The starting design is an antibody Fv modelled against a bacterial heme NO-binding domain-containing protein.

Target sequence: MKGIVFTEFVSMVESQFGEDMFDDILDAVQPKSEGAYTAVGTYDHQELVDMVVELSKLCDTPVPALVHAFGLHMGKVFSEKFTSFFIEAGSTIKFLEAIDNHIHVEVRKLYPDAELPVFSFEHVESPTEHFALHYQSTRGFADLALGLIESTSAYFGETFNIDREDWVEGDIHHAIFRLTSA

Starting design: VH: QVQLQESGPGLVKPSETLSLTCTVSGGSVSDDSYHWGWIRQPPGKGLEWIGSIFRKGYKKYNPSLKSRVTISVDTSKNQFSLKMNSMTAADTAVYYCARGPASDGAYSSGYGFRELDYWGQGTLVTVSS VL: QSALTQPPSVSGAPGQRVAISCTGSSANVGGRVSGHWYQQLPRTAPKLLIYGNNKRPSGVPDRFSGSQSGTSASLVITGLQPEDEADYFCQSLDVAYLSTVFGTGTKVTVL

Predicted complex (target, then binder):
């Protein structure tokens, strides 16, 4: 897992809970990295999972909610660091349509070893306009994706009602996010 | 069986500081399996979470009250306390202390965590001149 | 900051079914409602009624059930009884501030 995920996690923890919280997480988890993350480094994703579990205990917040909050944080970071993708898309739905075809292709040019989820989508004809985004990954981080969707909609000044359905088939985690205009 | 009992003044003057204490019996305020919180209810209105205290003394506060609220623990008396500065008539409410199970870090629990399973009886605090 | 929206009141005759909605928005609560419900009988403290998806504490009758989907949750009371006349509050976690919020409350009247 790329070090920017870890450095932004540390940044979020310190800004929301203070510097002592991350020190307490390190004391409990004792990761091999010793918490010395750099954005260009590569680290075991299990270190992040272990830190989120400990944060959940220390701040008394369920793990899915913390992963969701981290998705909100990362979406804001992406809109600041990868602004061209957002400007080119022009809307939330156009951005989500472009994830696998454009955004993941460009991310793989910068980070060739990046492990990326698979996204597909459909437009559903109905009395209200619907968009459905299908998340697939060997990693169960659908709550992170929810936060990224919501942060992207905030970037464009758009509001959606989001219905979600999750399931697992073998080792693949699935989630469908159904967006309707609020 | 755990019991929670609020104590403190029933009347506070405007601009003064409210100080309430919750006494825990049948359990321990230092038990890391639980979180401890304060909630209030203005007469005829809904519930408002004030704040909570967790393991290692970590705290969360309602963002709208954070600037004037402090929650603390006295393990020797098996109590946790609320201080609220700069009281106004809008702060007139029944004040409850409550307990809930602490987060265990399990991913499978979803968002259905942090319920408040035991409540005190509540104490009315009136802010009046 | 933001409260979860509930209808101010619902009513039903004994034996009937009533449902109480609890609605947040994606902008205010991170698109989630935690599915906790509290019953408050007149002049008493709130009591935990439903937690998690649809779990009941010991002593809560199975005529109380809960569900949630996205930014919405529902409490259903089947076989309505006179002792069910109370105020009902939902609870959620505000993901943006990692803080607890309550619904506006619903008074259930048994006719």
């Amino acid at each position: 897992m790329k070090g920017i995920v870890f450095t932004e996690f540390v940044s979020m923890v310190e800004s929301q809970f203070g510097e002592d919280m991350f020190d307490d997480i390190l004391d409990a988890v004792q990761p091999k990295s010793e918490g010395a993350y750099t954005a260009v480094g590569t680290y075991d994703h299990q270190e992040l999972v272990d830190m989120v579990v400990e944060l959940s205990k220390l701040c008394d917040t369920p793990v899915p909610a913390l992963v969701h909050a981290f998705g909100l944080h990362m979406g804001k970071v992406f809109s600041e660091k990868f602004t061209s993708f957002f400007i080119e898309a022009g809307s939330t739905i156009k951005f989500l349509e472009a994830i696998d075809n454009h955004i993941h292709v460009e991310v793989r040019k910068l980070y060739p070893d990046a492990e990326l989820p698979v996204f597909s989508f459909e437009h559903v004809e109905s009395p209200t306009e619907h968009f459905a985004l299908h998340y697939q990954s060997t990693r169960g981080f659908a709550d992170l994706a929810l936060g990224l969707i919501e942060s992207t909609s905030a970037y464009f000044g758009e509001t959606f009602n989001i219905d979600r359905e999750d399931w697992v088939e073998g080792d693949i985690h699935h989630a469908i996010f159904r967006l309707t205009s609020a | 069986q755990v019991q929670l009992q609020e104590s403190g003044p029933g009347l506070v003057k405007p601009s003064e500081t409210l100080s309430l204490t919750c006494t825990v019996s049948g359990g321990s305020v230092s038990d890391d399996s639980y979180h401890w919180g304060w909630i209030r209810q203005p007469p005829g209105k809904g519930l408002e979470w004030i704040g909570s205290i967790f393991r290692k003394g970590y705290k969360k506060y309602n963002p709208s009250l954070k600037s004037r609220v402090t929650i603390s623990v006295d393990t020797s008396k098996n109590q946790f306390s609320l201080k609220m500065n700069s009281m106004t008539a809008a702060d007139t409410a029944v004040y409850y202390c409550a307990r809930g199970p602490a987060s265990d870090g399990a991913y499978s629990s979803g968002y259905g965590f942090r319920e408040l399973d035991y409540w005190g009886q509540g104490t009315l605090v009136t802010v009046s001149s | 900051q933001s409260a979860l929206t509930q209808p101010p009141s619902v009513s039903g005759a004994p034996g009937q079914r009533v449902a109480i909605s609890c609605t947040g928005s994606s902008a205010n609560v991170g698109g989630r409602v935690s599915g906790h419900w509290y019953q408050q009988l007149p002049r008493t403290a709130p009591k935990l009624l439903i937690y998690g998806n649809n779990k009941r504490p010991s002593g809560v009758p199975d005529r109380f059930s809960g569900s949630q989907s996205g930014t919405s949750a529902s409490l259903v009371i089947t076989g309505l009884q006179p002792e069910d006349e109370a105020d009902y509050f939902c609870q959620s976690l505000d993901v943006a501030y990692l803080s607890t919020v309550f619904g506006t409350g619903t008074k259930v009247t048994v006719l």

Numbering is sequential along each chain rather than by an antibody scheme. Binder residues are marked heavy or light, and unmarked residues belong to the target.

The heavy chain surrounds the target loop at D60, with CDR-H2 also reaching the helical residues D20, M21 and D24. Light CDR-L3 lies against F17 and the helix bearing H68, A69 and L72, while CDR-L1 reaches toward E150.

All structures and effects here are computed by comparing predicted interfaces, and none is measured. Each mutant is made from the current lead, initially the starting design, and its replacements are kept only where stated.

## Mutant 1

Heavy K60R replaces a CDR-H2 lysine with no regular contact, and heavy Y111L a CDR-H3 tyrosine touching P64, A65 and H68. Per the model, the pair probably leaves recognition intact. The arginine meets F17 and hydrogen-bonds to C59 and T61, while the leucine only grazes P62. Gain and loss may cancel.

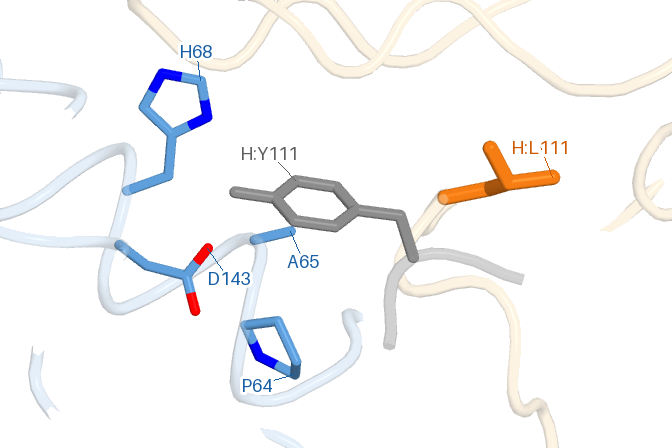
Heavy Y111L near P64, A65 and H68, with the old side chain gray, the new one orange and target residues blue. In every panel, a dashed line is a polar contact in that particular model; a bond that most other predictions lack is treated as absent in the text.

## Mutant 2

Heavy Y58H replaces a tyrosine hydrogen-bonded to D24 and the D20 and M21 backbone, while light Y97H changes a CDR-L3 residue without lasting contact. This variant is predicted to bind more avidly and becomes the current lead. Heavy H58 keeps the D24 bond and nestles against D20, M21 and L58, whereas light H97 merely brushes Q16. The smaller ring may fit better, though neither replacement is tested alone.

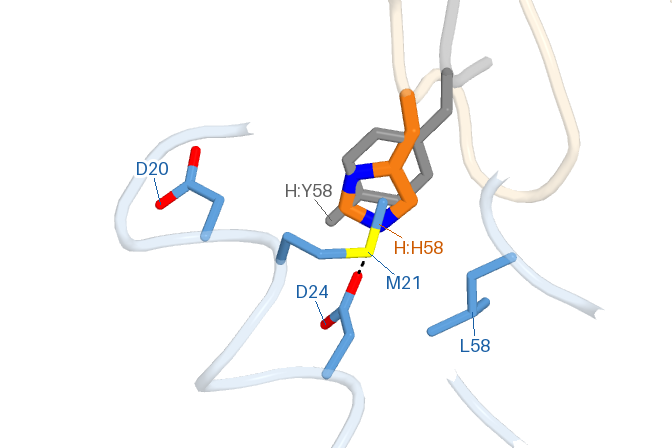
Heavy Y58H beside D20, M21, D24 and L58.

## Mutant 3

Heavy H35F, in CDR-H1, and light L93I, in CDR-L3, alter residues that skim D60 and the T61/A65 pair, respectively. With both, the binder is expected to grip about as tightly as the current lead. The phenylalanine rests on D60 and the isoleucine remains marginal, suggesting that these positions tolerate modest changes.

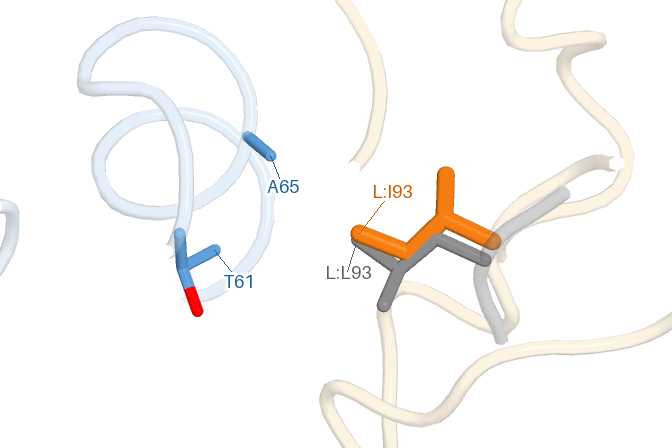
Light L93I beside T61 and A65.

## Mutant 4

The binder is altered by heavy S103D, whose serine bonds to D60 through its backbone, and light R32Y, whose arginine pairs with D143 but sits near the positive R164. Its predicted grip is essentially unchanged. The backbone bond survives, needing no particular side chain. The tyrosine disengages, perhaps giving up attraction and repulsion together.

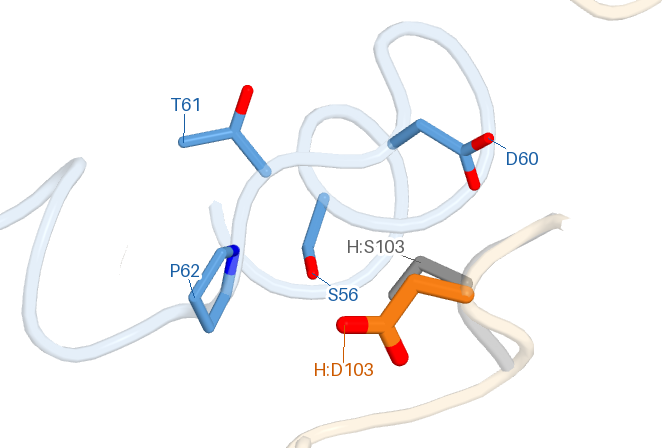
Heavy S103D near S56, D60, T61 and P62.

## Mutant 5

Light V95A shortens a valine lying against H68, A69 and L72. Per the model, this probably enhances recognition, and the mutant becomes the current lead. The alanine touches only H68, but heavy F113 gains T61 and P62, and heavy R114 bonds to the C59 backbone. Less bulk against the helix apparently lets CDR-H3 settle onto the target loop.

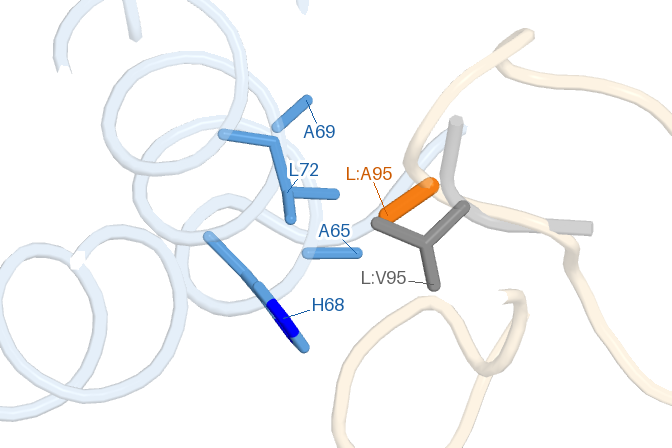
Light V95A facing A65, H68, A69 and L72.

## Mutant 6

Heavy F113L replaces the ring covering D60, T61 and P62, and light A95K lengthens the residue touching H68. The variant is predicted to bind far less avidly than the current lead. The leucine scarcely reaches the loop, and the lysine gains no new partner. Lost coverage, renewed bulk or both could be responsible.

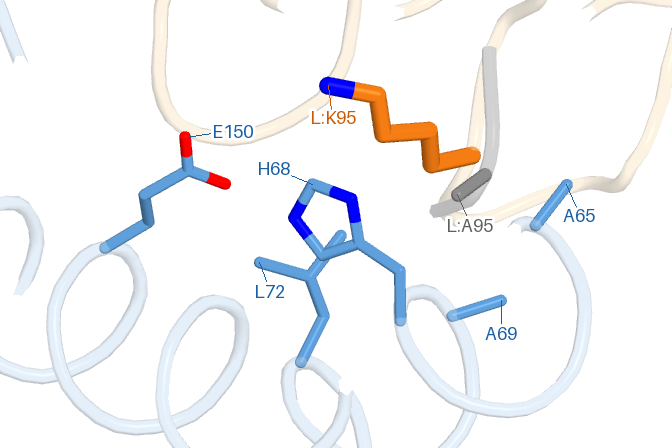
Light A95K near H68, A69, L72 and E150.

## Mutant 7

Heavy H58W enlarges the histidine bonded to D24, while heavy R114N replaces an arginine hydrogen-bonded to C59, D60 and T61. Once both are made, the binder is predicted to grip much more loosely. The tryptophan retains the D24 bond, but the asparagine loses the loop, and heavy K60 releases Q16 and F17. Losing the arginine's bonds is a plausible cause, though the larger ring may contribute.

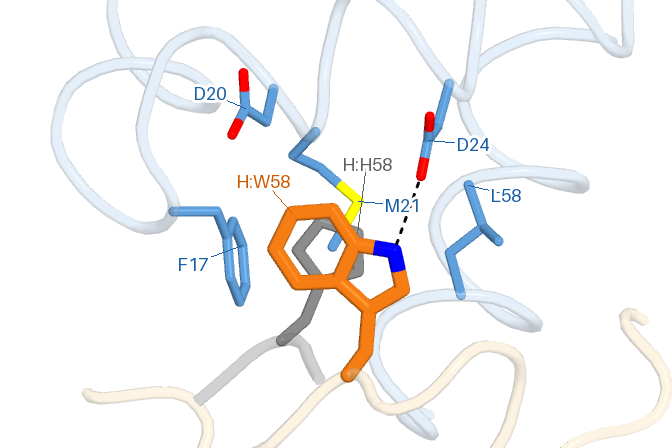
Heavy H58W beside D20, M21, D24 and L58.

## Mutant 8

Light R32E reverses the charge near D143 and R164, and light A95L enlarges the alanine at H68. The modelled grip is thereby loosened. The glutamate pairs with R164 but now neighbours the like charge of D143. The leucine spreads across the helix while heavy F113 leaves the loop, suggesting that extra contact here costs contact elsewhere.

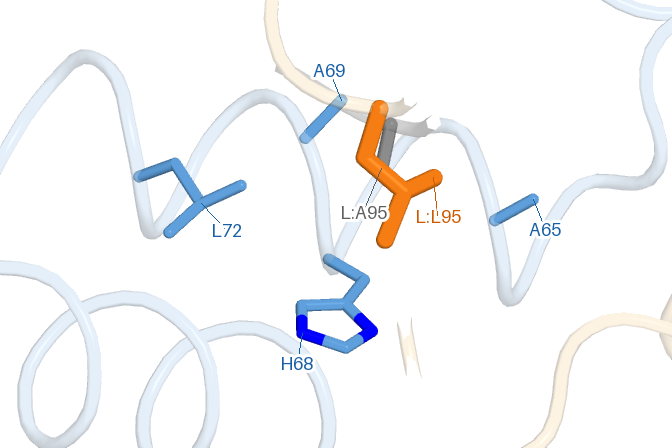
Light A95L against A65, H68, A69 and L72.

## Mutant 9

In CDR-H3, heavy A106E changes an unengaged alanine and heavy Y107H a tyrosine resting on V63. Per the model, the pair probably impairs recognition. The glutamate just reaches V63, and the histidine loses contact. Nonpolar V63 presumably prefers a broad ring to these more polar neighbours.

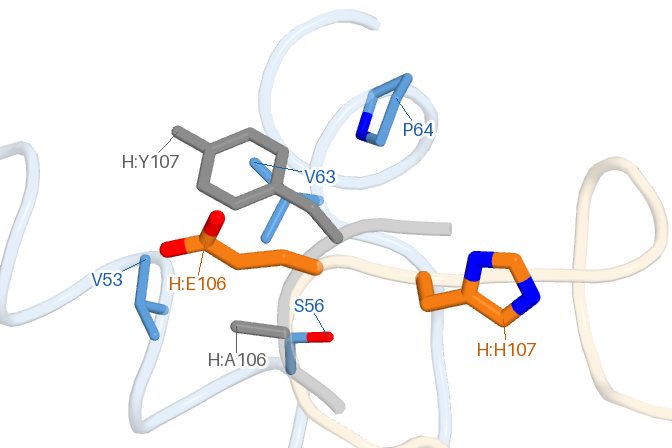
Heavy Y107H and A106E near V53, S56, V63 and P64.

## Mutant 10

Heavy R55I replaces an arginine lying along K57, and light S26V a serine grazing E150. The variant is expected to bind far less avidly than the current lead. The isoleucine meets L58 and the valine presses on E150, while heavy F113 and R114 lose loop contacts. A nonpolar group beside a carboxylate may be costly, but either replacement could be at fault.

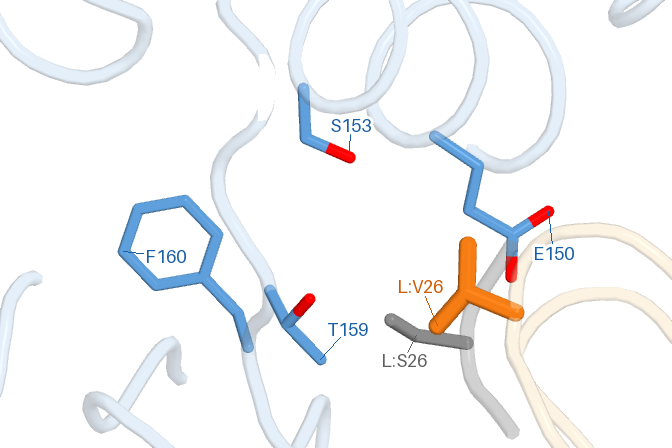
Light S26V near E150, S153, T159 and F160.

## Mutant 11

Heavy A102S changes an alanine skimming D60, and heavy F113T the ring over D60, T61 and P62. With both, the binder is expected to grip about as tightly as the current lead. The serine stays peripheral, while the threonine touches D60 and P62 and bonds to the D60 backbone. That bond, which leucine could not offer, may compensate for the ring.

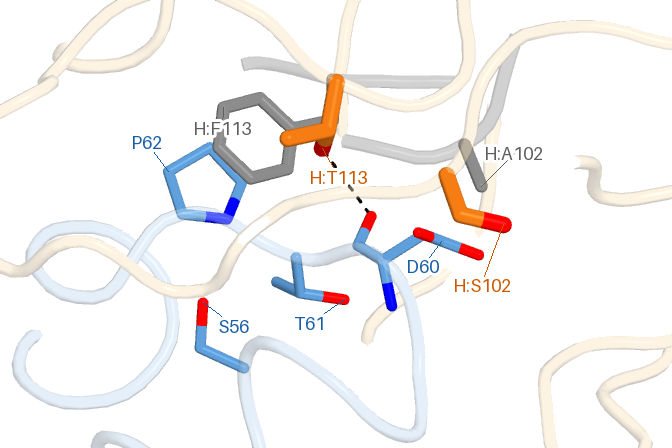
Heavy F113T and A102S near D60, T61 and P62.

## Mutant 12

The binder is altered by heavy A106M, at a position without regular contact, and again by light S26V, at the edge of E150. Its predicted grip is greatly loosened. The methionine brushes V53 and V63, and the valine again meets E150. Two large losses sharing this valine cast suspicion on it without isolating it.

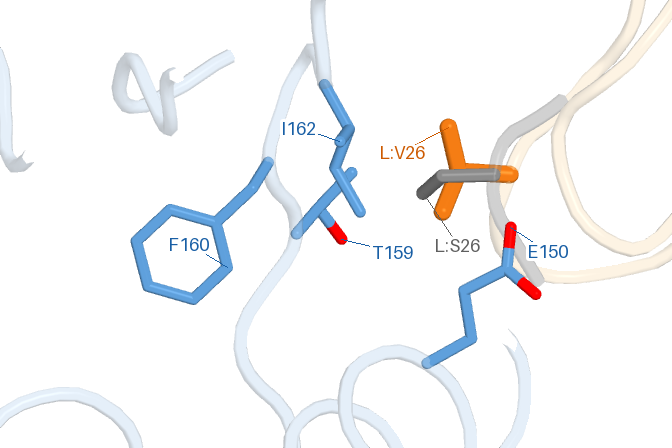
Light S26V near E150, T159, F160 and I162.

## Mutant 13

Heavy R55K changes the arginine along K57, and heavy H58Y restores tyrosine at the residue touching D20, M21, D24 and L58. Per the model, the pair probably impairs recognition severely. The lysine makes only glancing contact. The tyrosine keeps the D24 bond but misses D20, and heavy F113 slips from D60 and P62, consistent with a smaller ring fitting better.

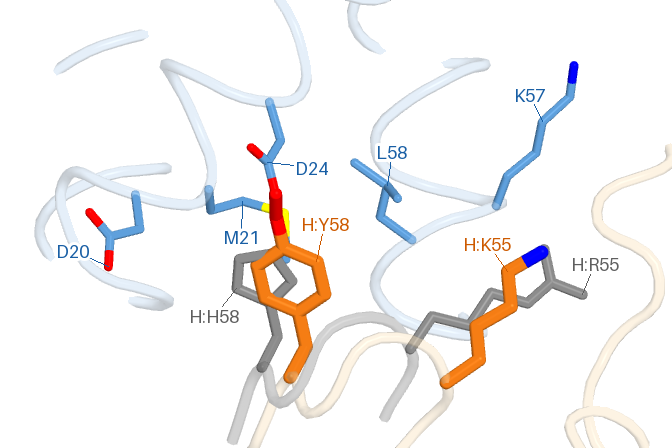
Heavy H58Y and R55K near D20, M21, D24, K57 and L58.

## Mutant 14

Heavy F54I replaces a ring against C59 and D60, and light L93F enlarges a leucine skimming T61 and A65. The variant is predicted to bind less avidly than the current lead. Both new residues touch the same partners, but the Fv moves on the target, and heavy H58 and F113 lose contacts. Altered shapes beside the loop may force this movement.

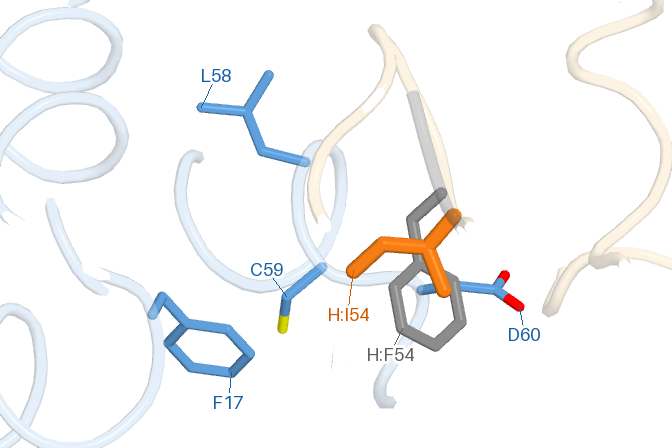
Heavy F54I near F17, L58, C59 and D60.

## Mutant 15

Light A95W alone replaces the alanine touching H68. Once it is made, the binder is predicted to grip much more loosely. The tryptophan reaches P64, A65, H68 and D143, yet heavy K60 loses Q16 and F17. The bulky ring probably props the Fv out of place, in keeping with every larger residue tried here.

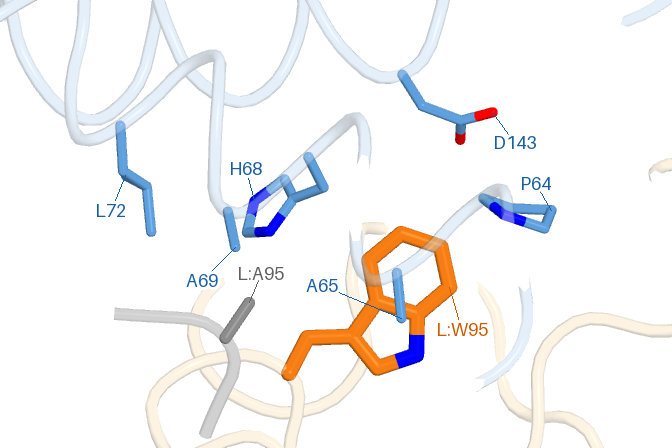
Light A95W near P64, A65, H68 and D143.

## Mutant 16

Heavy R55K alone changes the arginine along K57. The modelled grip stays about as it was. The lysine keeps the positive charge and lies against L58 instead. This tolerance points to heavy H58Y as the likely cause of the loss in mutant 13.

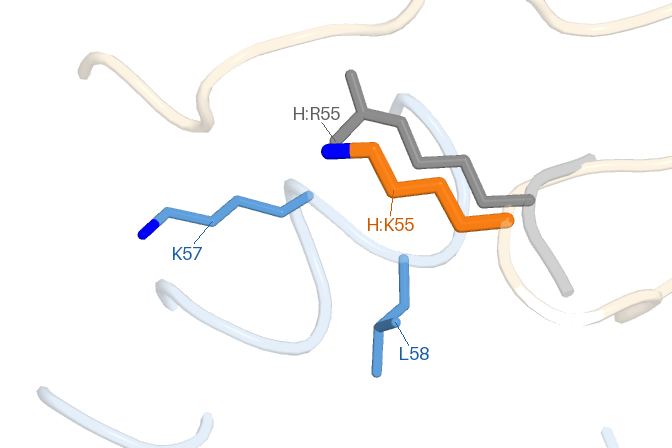
Heavy R55K beside K57 and L58.

## Mutant 17

Heavy R55K, at the residue along K57, is combined with heavy A102L, at the alanine skimming D60. Per the model, the pair probably enhances recognition, and it becomes the current lead. The leucine rests against D60, the lysine forms a backbone-to-backbone bond with L58, and light L93 gains P62. Since the lysine alone changed little, the leucine probably supplies the gain, perhaps with its help, by filling space beside the loop.

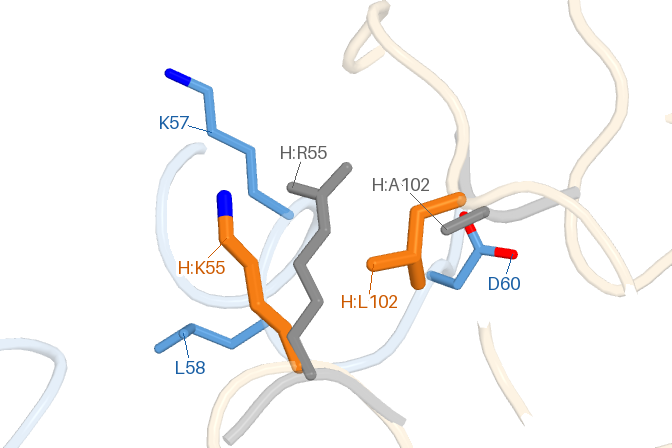
Heavy R55K and A102L near K57, L58 and D60.

## What the target asks of a binder

Mutant 17 is the best design overall, carrying heavy R55K, Y58H and A102L with light V95A and Y97H. Its interface is confidently modelled, and its predicted binding is far stronger than the starting design's.

Final design: VH: QVQLQESGPGLVKPSETLSLTCTVSGGSVSDDSYHWGWIRQPPGKGLEWIGSIFKKGHKKYNPSLKSRVTISVDTSKNQFSLKMNSMTAADTAVYYCARGPLSDGAYSSGYGFRELDYWGQGTLVTVSS VL: QSALTQPPSVSGAPGQRVAISCTGSSANVGGRVSGHWYQQLPRTAPKLLIYGNNKRPSGVPDRFSGSQSGTSASLVITGLQPEDEADYFCQSLDAAHLSTVFGTGTKVTVL

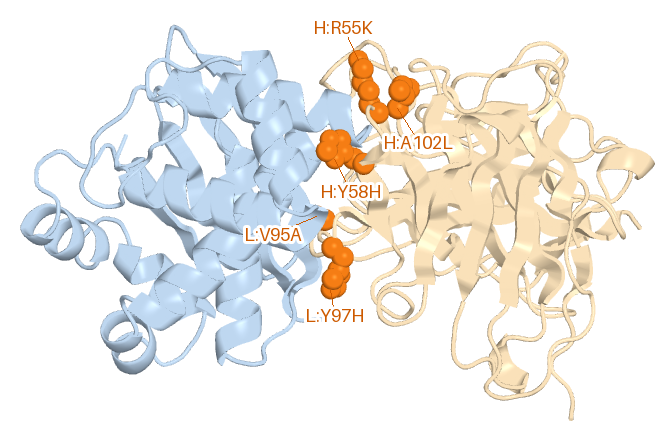
The final complex, with the target pale blue, the binder pale orange and side chains that differ from the start as orange spheres.

The predictions favor enclosing the target stretch from C59 to P62. Heavy F54, L102 and F113 provide nonpolar cover, although a hydrogen-bonding threonine appears acceptable at heavy 113, and heavy R114 supplies a long hydrogen-bond donor. Around this centre, they favor a compact polar ring at heavy 58 for D24, lysine or arginine at heavy 55, and tyrosine at heavy 107 against V63. Heavy K60 and light L98 engage Q16 and F17.

Facing H68, light 95 does best as a small alanine, and light 26 is best left a serine able to bond with E150. The predictions argue most clearly against bulk at light 95 and larger rings at heavy 58 and, less certainly, against valine at light 26 or shortening heavy R114. Added contacts appear to help only when the rest of the interface stays seated.